# Shaping a nanobody against a GYD domain-containing protein

A glutamate on a helix of the target, a bacterial GYD domain-containing protein, offered its charged side chain to the starting nanobody amid a surface rich in alanine.

Target sequence: MKVVTIGSYSQAGLAALADATYEQRRAAMDELYSACGGKIIDYFFCDGDADFIAIAEVPSREVNKGMLNNALATGATVNLRSWYEIDLSAVTESQRKARDTFKPITE

Starting nanobody: EVQLVESGGGLVQPGGSLTLSCAASGFTILMDSMAWYRQAPGKKRELVAYISFFGGTKYMDSVKGRFTISRDNAKNSVYLQMNSLRAEDTAVYYCAKVLGSAKDLGEDGADYWGQGTLVTVSS

This is the structural model for those sequences.
């Protein structure tokens, strides 16, 4: 399943970042996701409310959450958030079903 | 200046144990993958153990179950616990800062190497 994760570096993480190149960080992230059964689709640093964005495939939400918890526990990153791919057709099917059968006030 | 300083090597009998330490200075290891390599006389340097910046580990087949790599980011240090030592483990052991990932772990896979610490396993 596809997932977008955004995050920021802690103060210690920013200090450690000073000696890094993009290629080194990308290779390390490729290893991490691959070791967990996933794959980086794209990874880039950004200017804004977050320091980086990772677009990836992961086997499950639980695998991704475990990866984020471990990353947070290192103290290098903070404010990690993920958005998971969802099946729009399944969502709209359920929405139509609710619209047609679930009317809690119009009795 | 980037430095990696290994210590804890020595002479030990077969079946014995040693703990190797690697102290990093001039950079923080917080976001670096780290490794231990070894080189016996007349042999190529070989990967022994690897630890990613997230804590994932890999070992060469001959040391699995006997050696444990660990890291302490607060002390800026990496360790190799070596148990059940054998004569074939005799080598100079090097701490290394890894260039990128485990896939780059050939002789040229590291950014920086320490001076090494000698481990001799003999009866």
């Amino acid at each position: 399943m596809k997932v977008v994760t955004i995050g920021s570096y802690s103060q210690a993480g920013l200090a450690a970042l000073a000696d890094a190149t993009y290629e080194q960080r990308r290779a390390a992230m490729d290893e991490l996701y691959s070791a967990c059964g996933g794959k980086i689709i794209d990874y880039f640093f950004c200017d804004g409310d977050a320091d980086f964005i990772a677009i990836a495939e992961v086997p499950s939400r639980e695998v991704n959450k475990g990866m984020l918890n471990n990353a947070l526990a290192t103290g290098a990153t903070v404010n990690l958030r993920s958005w998971y791919e969802i099946d729009l057709s399944a969502v709209t099917e359920s929405q139509r079903k609710a619209r047609d059968t679930f009317k809690p006030i119009t009795e | 200046e980037v430095q990696l300083v290994e210590s804890g090597g020595g002479l030990v009998q077969p079946g014995g144990s040693l703990t190797l330490s690697c102290a990093a200075s001039g950079f923080t290891i917080l976001m670096d993958s780290m490794a231990w390599y070894r080189q016996a006389p007349g042999k190529k340097r070989e990967l022994v153990a690897y630890i990613s910046f997230f804590g994932g580990t890999k070992y060469m087949d001959s040391v699995k179950g006997r050696f444990t790599i660990s890291r302490d980011n607060a002390k800026n240090s990496v360790y190799l616990q070596m148990n059940s030592l054998r004569a074939e483990d005799t080598a100079v052991y090097y701490c290394a800062k890894v260039l990128g990932s485990a896939k780059d772990l050939g002789e040229d896979g590291a950014d920086y190497w320490g001076q090494g610490t000698l481990v001799t396993v003999s009866s």

All structures and outcomes here were computed, and none was tested experimentally. Numbering runs sequentially along each chain, without an antibody scheme.

That glutamate, target Glu31, formed hydrogen bonds with binder Tyr50 in the CDR2 loop and the backbone of binder Ala102 in CDR3. Each trial modified the best design so far, called the parent sequence.

## Nonpolar contacts across the loops

Trial 1 changed binder Met31 to Leu and Leu99 to Gly, and the variant was predicted to bind tighter than the starting design. Leu31 kept methionine's packing against target Tyr9, Ala16, Leu17 and Arg25 and the backbone hydrogen bond to Arg25, but lost Ala76. Gly99 only grazed target Gln24, where leucine had packed, and contacts shifted at binder Thr28, Phe53 and Phe54. Both replacements were kept, though the contacts did not clearly explain the gain.

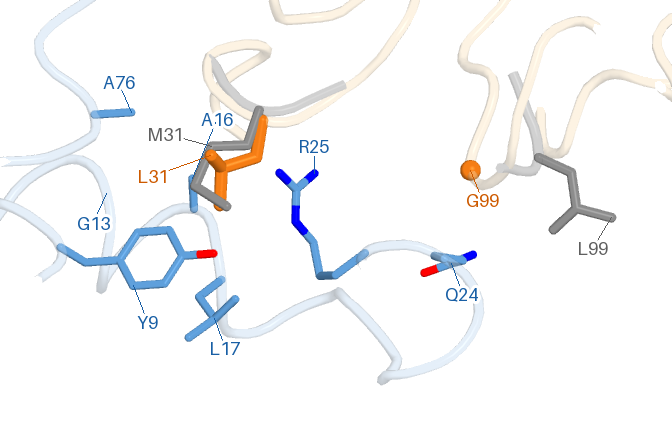
Met31 to Leu and Leu99 to Gly, with old side chains gray, new ones orange, and target residues including Tyr9, Leu17, Gln24 and Arg25 blue. Only one of the repeated predictions is pictured each time, with dashes for its possible hydrogen bonds; the description keeps to bonds found in a majority of the models.

Trial 2 changed binder Gly56 to Leu, and the predicted effect was stronger binding. Glycine had made no lasting contact, whereas leucine lay against target Glu31 and Ala35. The added side chain probably buried more of the helix surface, since even glutamate has a nonpolar stem. Leu56 joined the parent sequence.

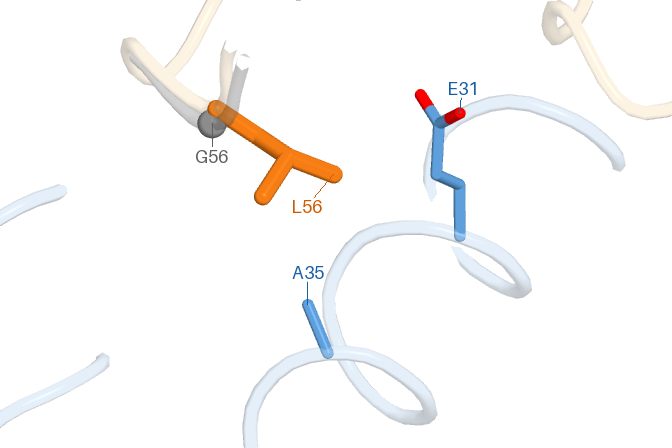
Gly56 to Leu beside target Glu31 and Ala35.

Trial 3, binder Leu30 to Tyr with Leu56 to Ile, looked in prediction like a large step backward. Leu30 had rested on target Ala12 and Ala76, and Leu56 on target Glu31 and Ala35. The variant could not be placed reliably, so crowding by the ring or by isoleucine's branch remained conjecture. Neither replacement was kept.

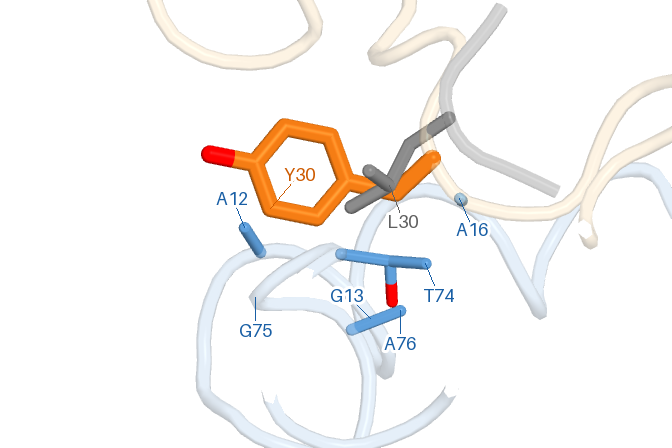
Leu30 to Tyr near target Ala12, Ala16 and Ala76.

Trial 4 changed binder Ser52 to Arg and Gly99 to Tyr, and the predicted binding outlook was strongly negative. The small originals had only brushed target Glu31 and Gln24, respectively. Either larger side chain may have lacked room, but no dependable bound arrangement emerged to show this. The parent sequence stood.

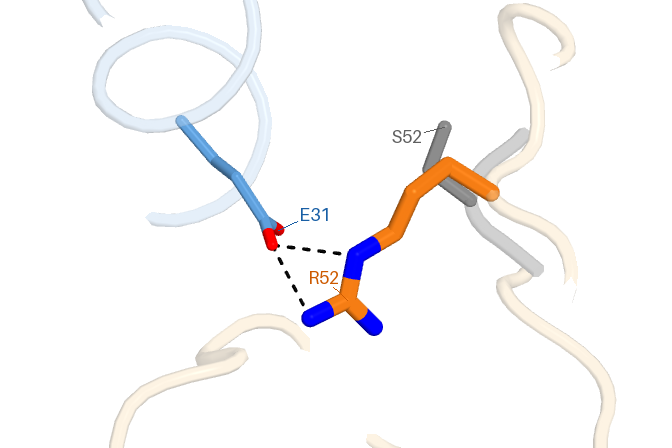
Ser52 to Arg beside target Glu31.

## Around target Gln24 and Arg25

With binder Phe53 to Gln and Gly99 to Asn, in trial 5, interaction with the target was predicted to be favoured. Phenylalanine had packed against target Ala28, while glutamine instead formed a hydrogen bond with target Arg25, whose donor groups suit an amide oxygen. Asn99, like glycine, scarcely reached target Gln24, and binder Phe54 exchanged target Glu31 for Ala71. The new bond plausibly helped, though neither replacement was tested alone. Both were carried forward.

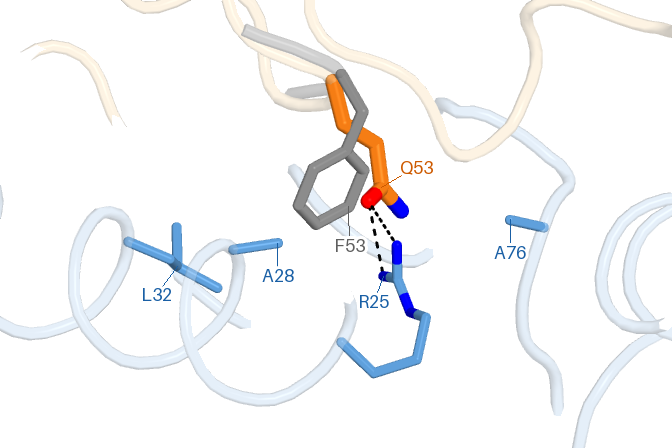
Phe53 to Gln near target Arg25 and Ala28.

Trial 6 changed binder Lys97 to Thr, and neither the variant nor the parent sequence emerged as the better predicted binder. Neither side chain steadily touched the target. Contacts appeared elsewhere, including a hydrogen bond from binder Asn73 to the backbone of target Thr74, without evident benefit. Lys97 stayed.

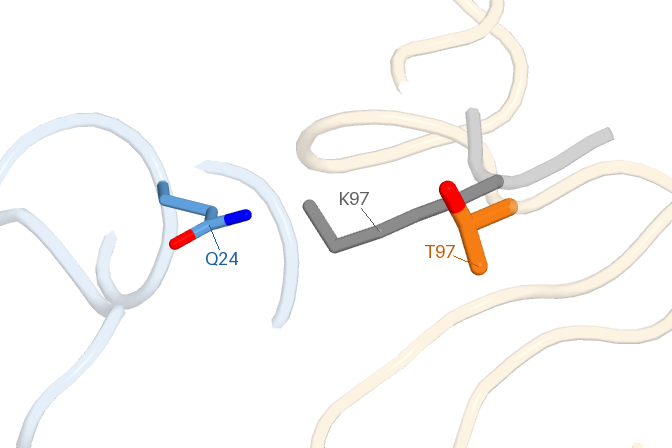
Lys97 to Thr, shown with target Gln24.

Trial 7 combined binder Thr28 to Ser with Gln53 to Val, and the variant was predicted to bind more weakly. Thr28 packed against target Ala16 in this parent sequence, but serine hardly reached it. Valine, having no polar group, gave up the hydrogen bond to target Arg25. Either loss could have mattered, and both replacements were dropped.

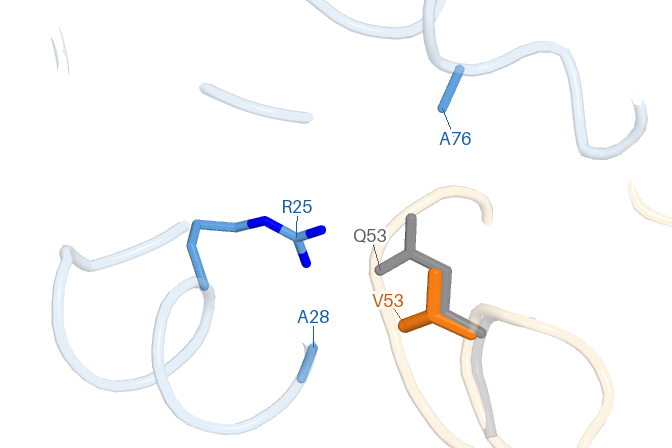
Gln53 to Val near target Arg25, Ala28 and Ala76.

## Target Glu31 and the patch under CDR1

Trial 8 changed binder Tyr50 to His and Ser101 to Trp, and the predicted effect was weaker binding. Both original residues had contacted target Glu31, and neither successor held any steady target contact. The hydrogen bonds to Glu31 from binder Tyr50 and the Ala102 backbone disappeared too, suggesting that releasing this carboxylate was costly. The pair was set aside.

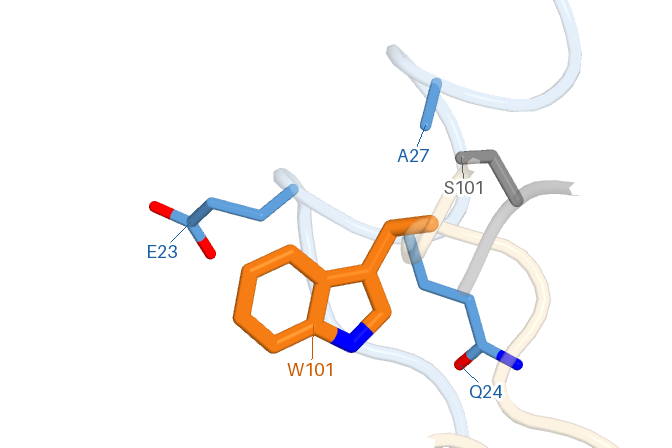
Ser101 to Trp near target Glu23, Gln24 and Ala27, with the old binder overlaid on the new pose.

Trial 9, binder Ile29 to Phe with Leu31 back to Met, looked like a setback in the prediction. Position 29 made no lasting target contact in either form. Methionine retained leucine's contacts and added target Ala76, so the interface did not explain the decline. The parent sequence was unchanged.

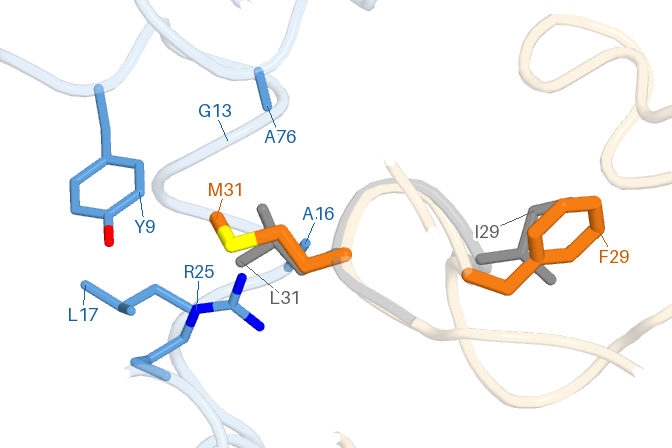
Leu31 to Met and Ile29 to Phe, with target Tyr9, Leu17, Arg25 and Ala76.

For trial 10, binder Ser101 to Thr, the computed binding outlook was neutral. Threonine preserved serine's packing against target Glu31 and, being larger by a methyl group, also reached target Ala27. The extra bulk seemed tolerated but unrewarded, so Ser101 remained.

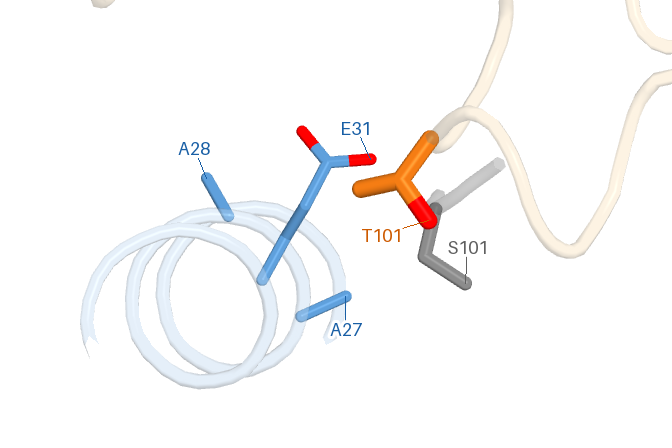
Ser101 to Thr beside target Ala27, Ala28 and Glu31.

## CDR3 and the helix bearing target Glu23

Trial 11 changed binder Asn99 to Arg and Gly100 to Leu, and the computation favoured the variant's interaction with the target. The old residues had merely skimmed target Gln24 and Ala27. Arg99 now formed a salt bridge with target Glu23, and Leu100 lay across target Glu23, Gln24 and Ala27. Charge pairing and nonpolar burial may both have contributed, and the two replacements entered the parent sequence together.

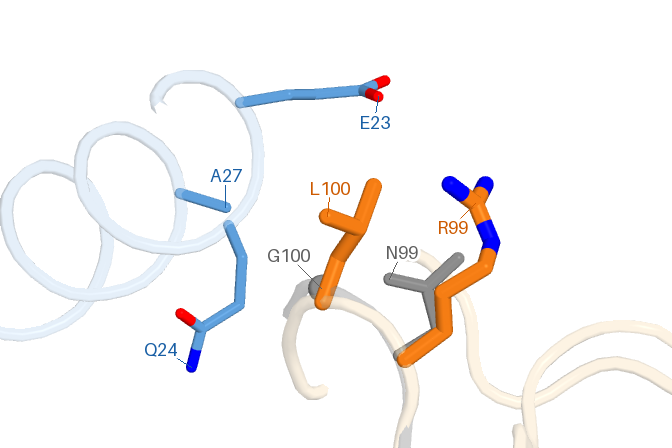
Asn99 to Arg and Gly100 to Leu beside target Glu23, Gln24 and Ala27.

Trial 12 paired binder Gln53 to Val with Ser101 to Thr, and the better predicted binder was the parent sequence, which was retained. Threonine again reached target Ala27, but valine lost the hydrogen bond to target Arg25, and binder Arg99 lost its salt bridge. Because Thr101 alone had been neutral in an earlier background, valine was the likelier cause.

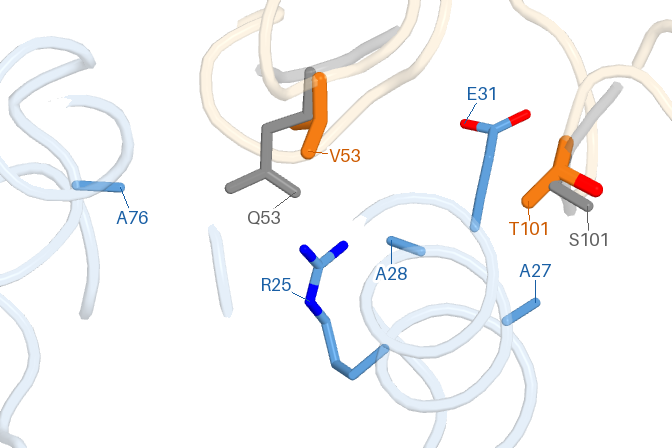
Gln53 to Val and Ser101 to Thr near target Arg25, Ala27 and Glu31.

## The surface beneath CDR2 and CDR1

Trial 13 changed binder Phe54 to Val and Leu56 to Tyr, and the variant was predicted to bind far more weakly. Valine kept the backbone hydrogen bond to target Asn70 but touched Thr74 in place of the nonpolar cluster of Met29, Leu32 and Ala71. Tyr56 held target Ala35 but not Glu31, and the binder's Arg99 salt bridge was lost. Valine was perhaps too short to fill the ring's space, although its effect was not isolated. Neither replacement was kept.

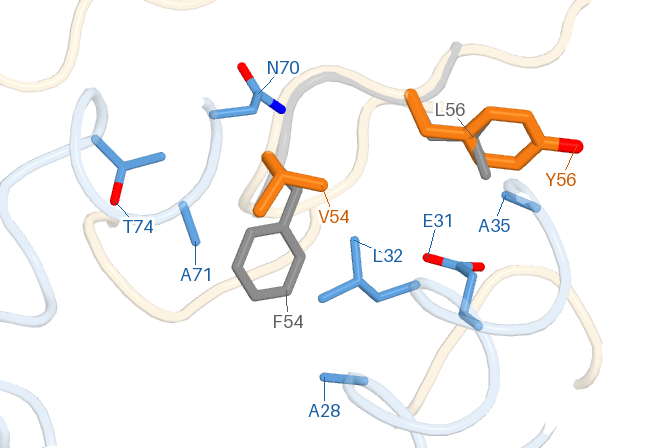
Phe54 to Val and Leu56 to Tyr among target Glu31, Leu32, Ala35, Asn70 and Ala71.

Trial 14 changed binder Leu30 to Val and Gln53 to Asn, and the expected effect was weaker binding. Val30 retained target Ala76 but lost Ala12, and Asn53 made no hydrogen bond to target Arg25. Each side chain was a carbon shorter, suggesting that reach mattered, though the binder's Arg99 salt bridge also vanished. The parent sequence stood.

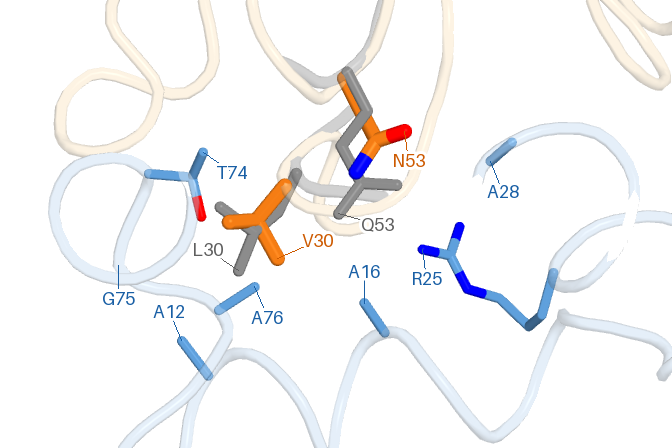
Leu30 to Val and Gln53 to Asn near target Ala12, Arg25 and Ala76.

Trial 15, binder Leu31 to Tyr with Tyr50 to Asn, was modelled as a large step backward. Tyr31 lost target Tyr9 but gained Ala76 and Gly13, including a hydrogen bond to the Gly13 backbone. Asn50 lost tyrosine's hold on target Glu31, while binder Arg99 and Leu100 let go of target Glu23, and Leu100 of Ala27. These losses apparently outweighed the gains, and the pair was discarded.

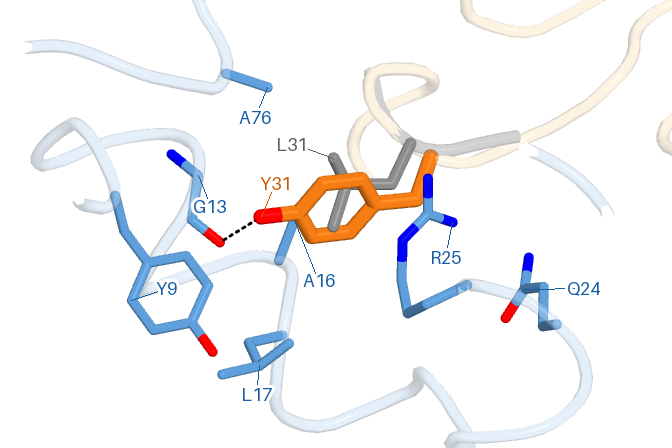
Leu31 to Tyr among target Tyr9, Gly13, Leu17 and Arg25.

Trial 16 changed binder Leu31 to Trp, and the predicted binding outlook was negative. Tryptophan kept leucine's packing partners, added target Gly13, Ala76 and Thr77, and formed a hydrogen bond with the Gly13 backbone. However, the backbone bond to target Arg25 was lost, along with the binder's Arg99 salt bridge and some packing by Leu100 and Ser101. The bulky ring may have shifted the nanobody at the expense of CDR3. Leu31 stayed.

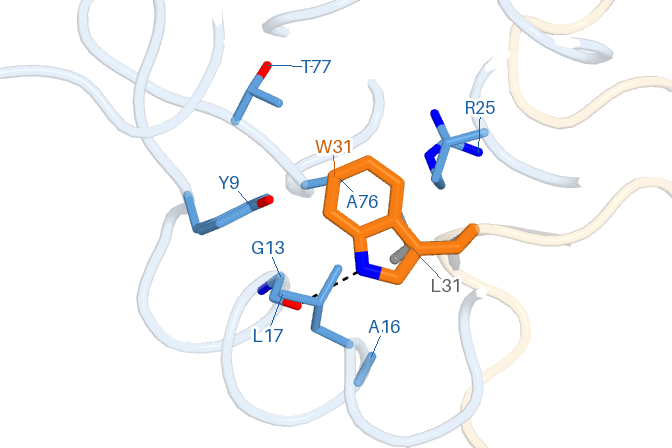
Leu31 to Trp among target Tyr9, Gly13, Arg25, Ala76 and Thr77.

## The whole interface

The best design came from trial 11 and was predicted to bind far better than the start, with a confidently modelled interface. It carried Met31 to Leu, Phe53 to Gln, Gly56 to Leu, Leu99 to Arg and Gly100 to Leu.

Final nanobody: EVQLVESGGGLVQPGGSLTLSCAASGFTILLDSMAWYRQAPGKKRELVAYISQFGLTKYMDSVKGRFTISRDNAKNSVYLQMNSLRAEDTAVYYCAKVRLSAKDLGEDGADYWGQGTLVTVSS

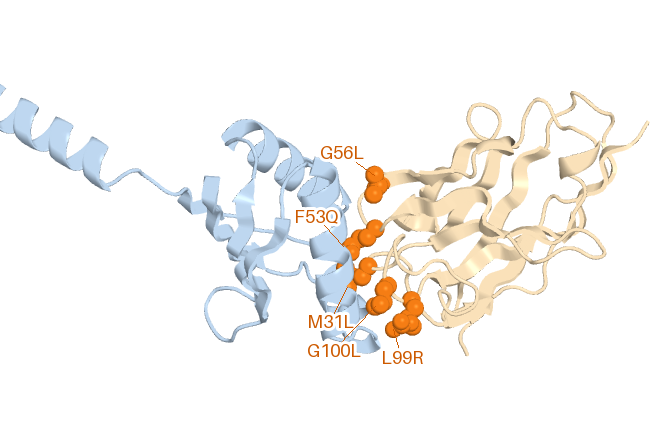
The final complex, with the target pale blue, the binder pale orange, and side chains that differ from the start as orange spheres.

The predictions favoured leucine on the target's alanine-rich surfaces: binder Leu30 on Ala12 and Ala76, Leu31 among Tyr9, Ala16 and Leu17, Leu56 on Glu31 and Ala35, and Leu100 over Ala27. They also favoured keeping binder Phe54 against target Met29, Leu32 and Ala71. The charged target residues were best served by polar binder partners: Arg99 for Glu23, Gln53 for Arg25, and Tyr50 with the Ala102 backbone for Glu31, beside a small residue at 101.

The predictions argued against large aromatic rings at binder position 31. Less certainly, because those replacements came in pairs, they also disfavoured smaller side chains at 30, 50, 53 and 54, arginine at 52, and aromatic rings at 30, 56, 99 and 101.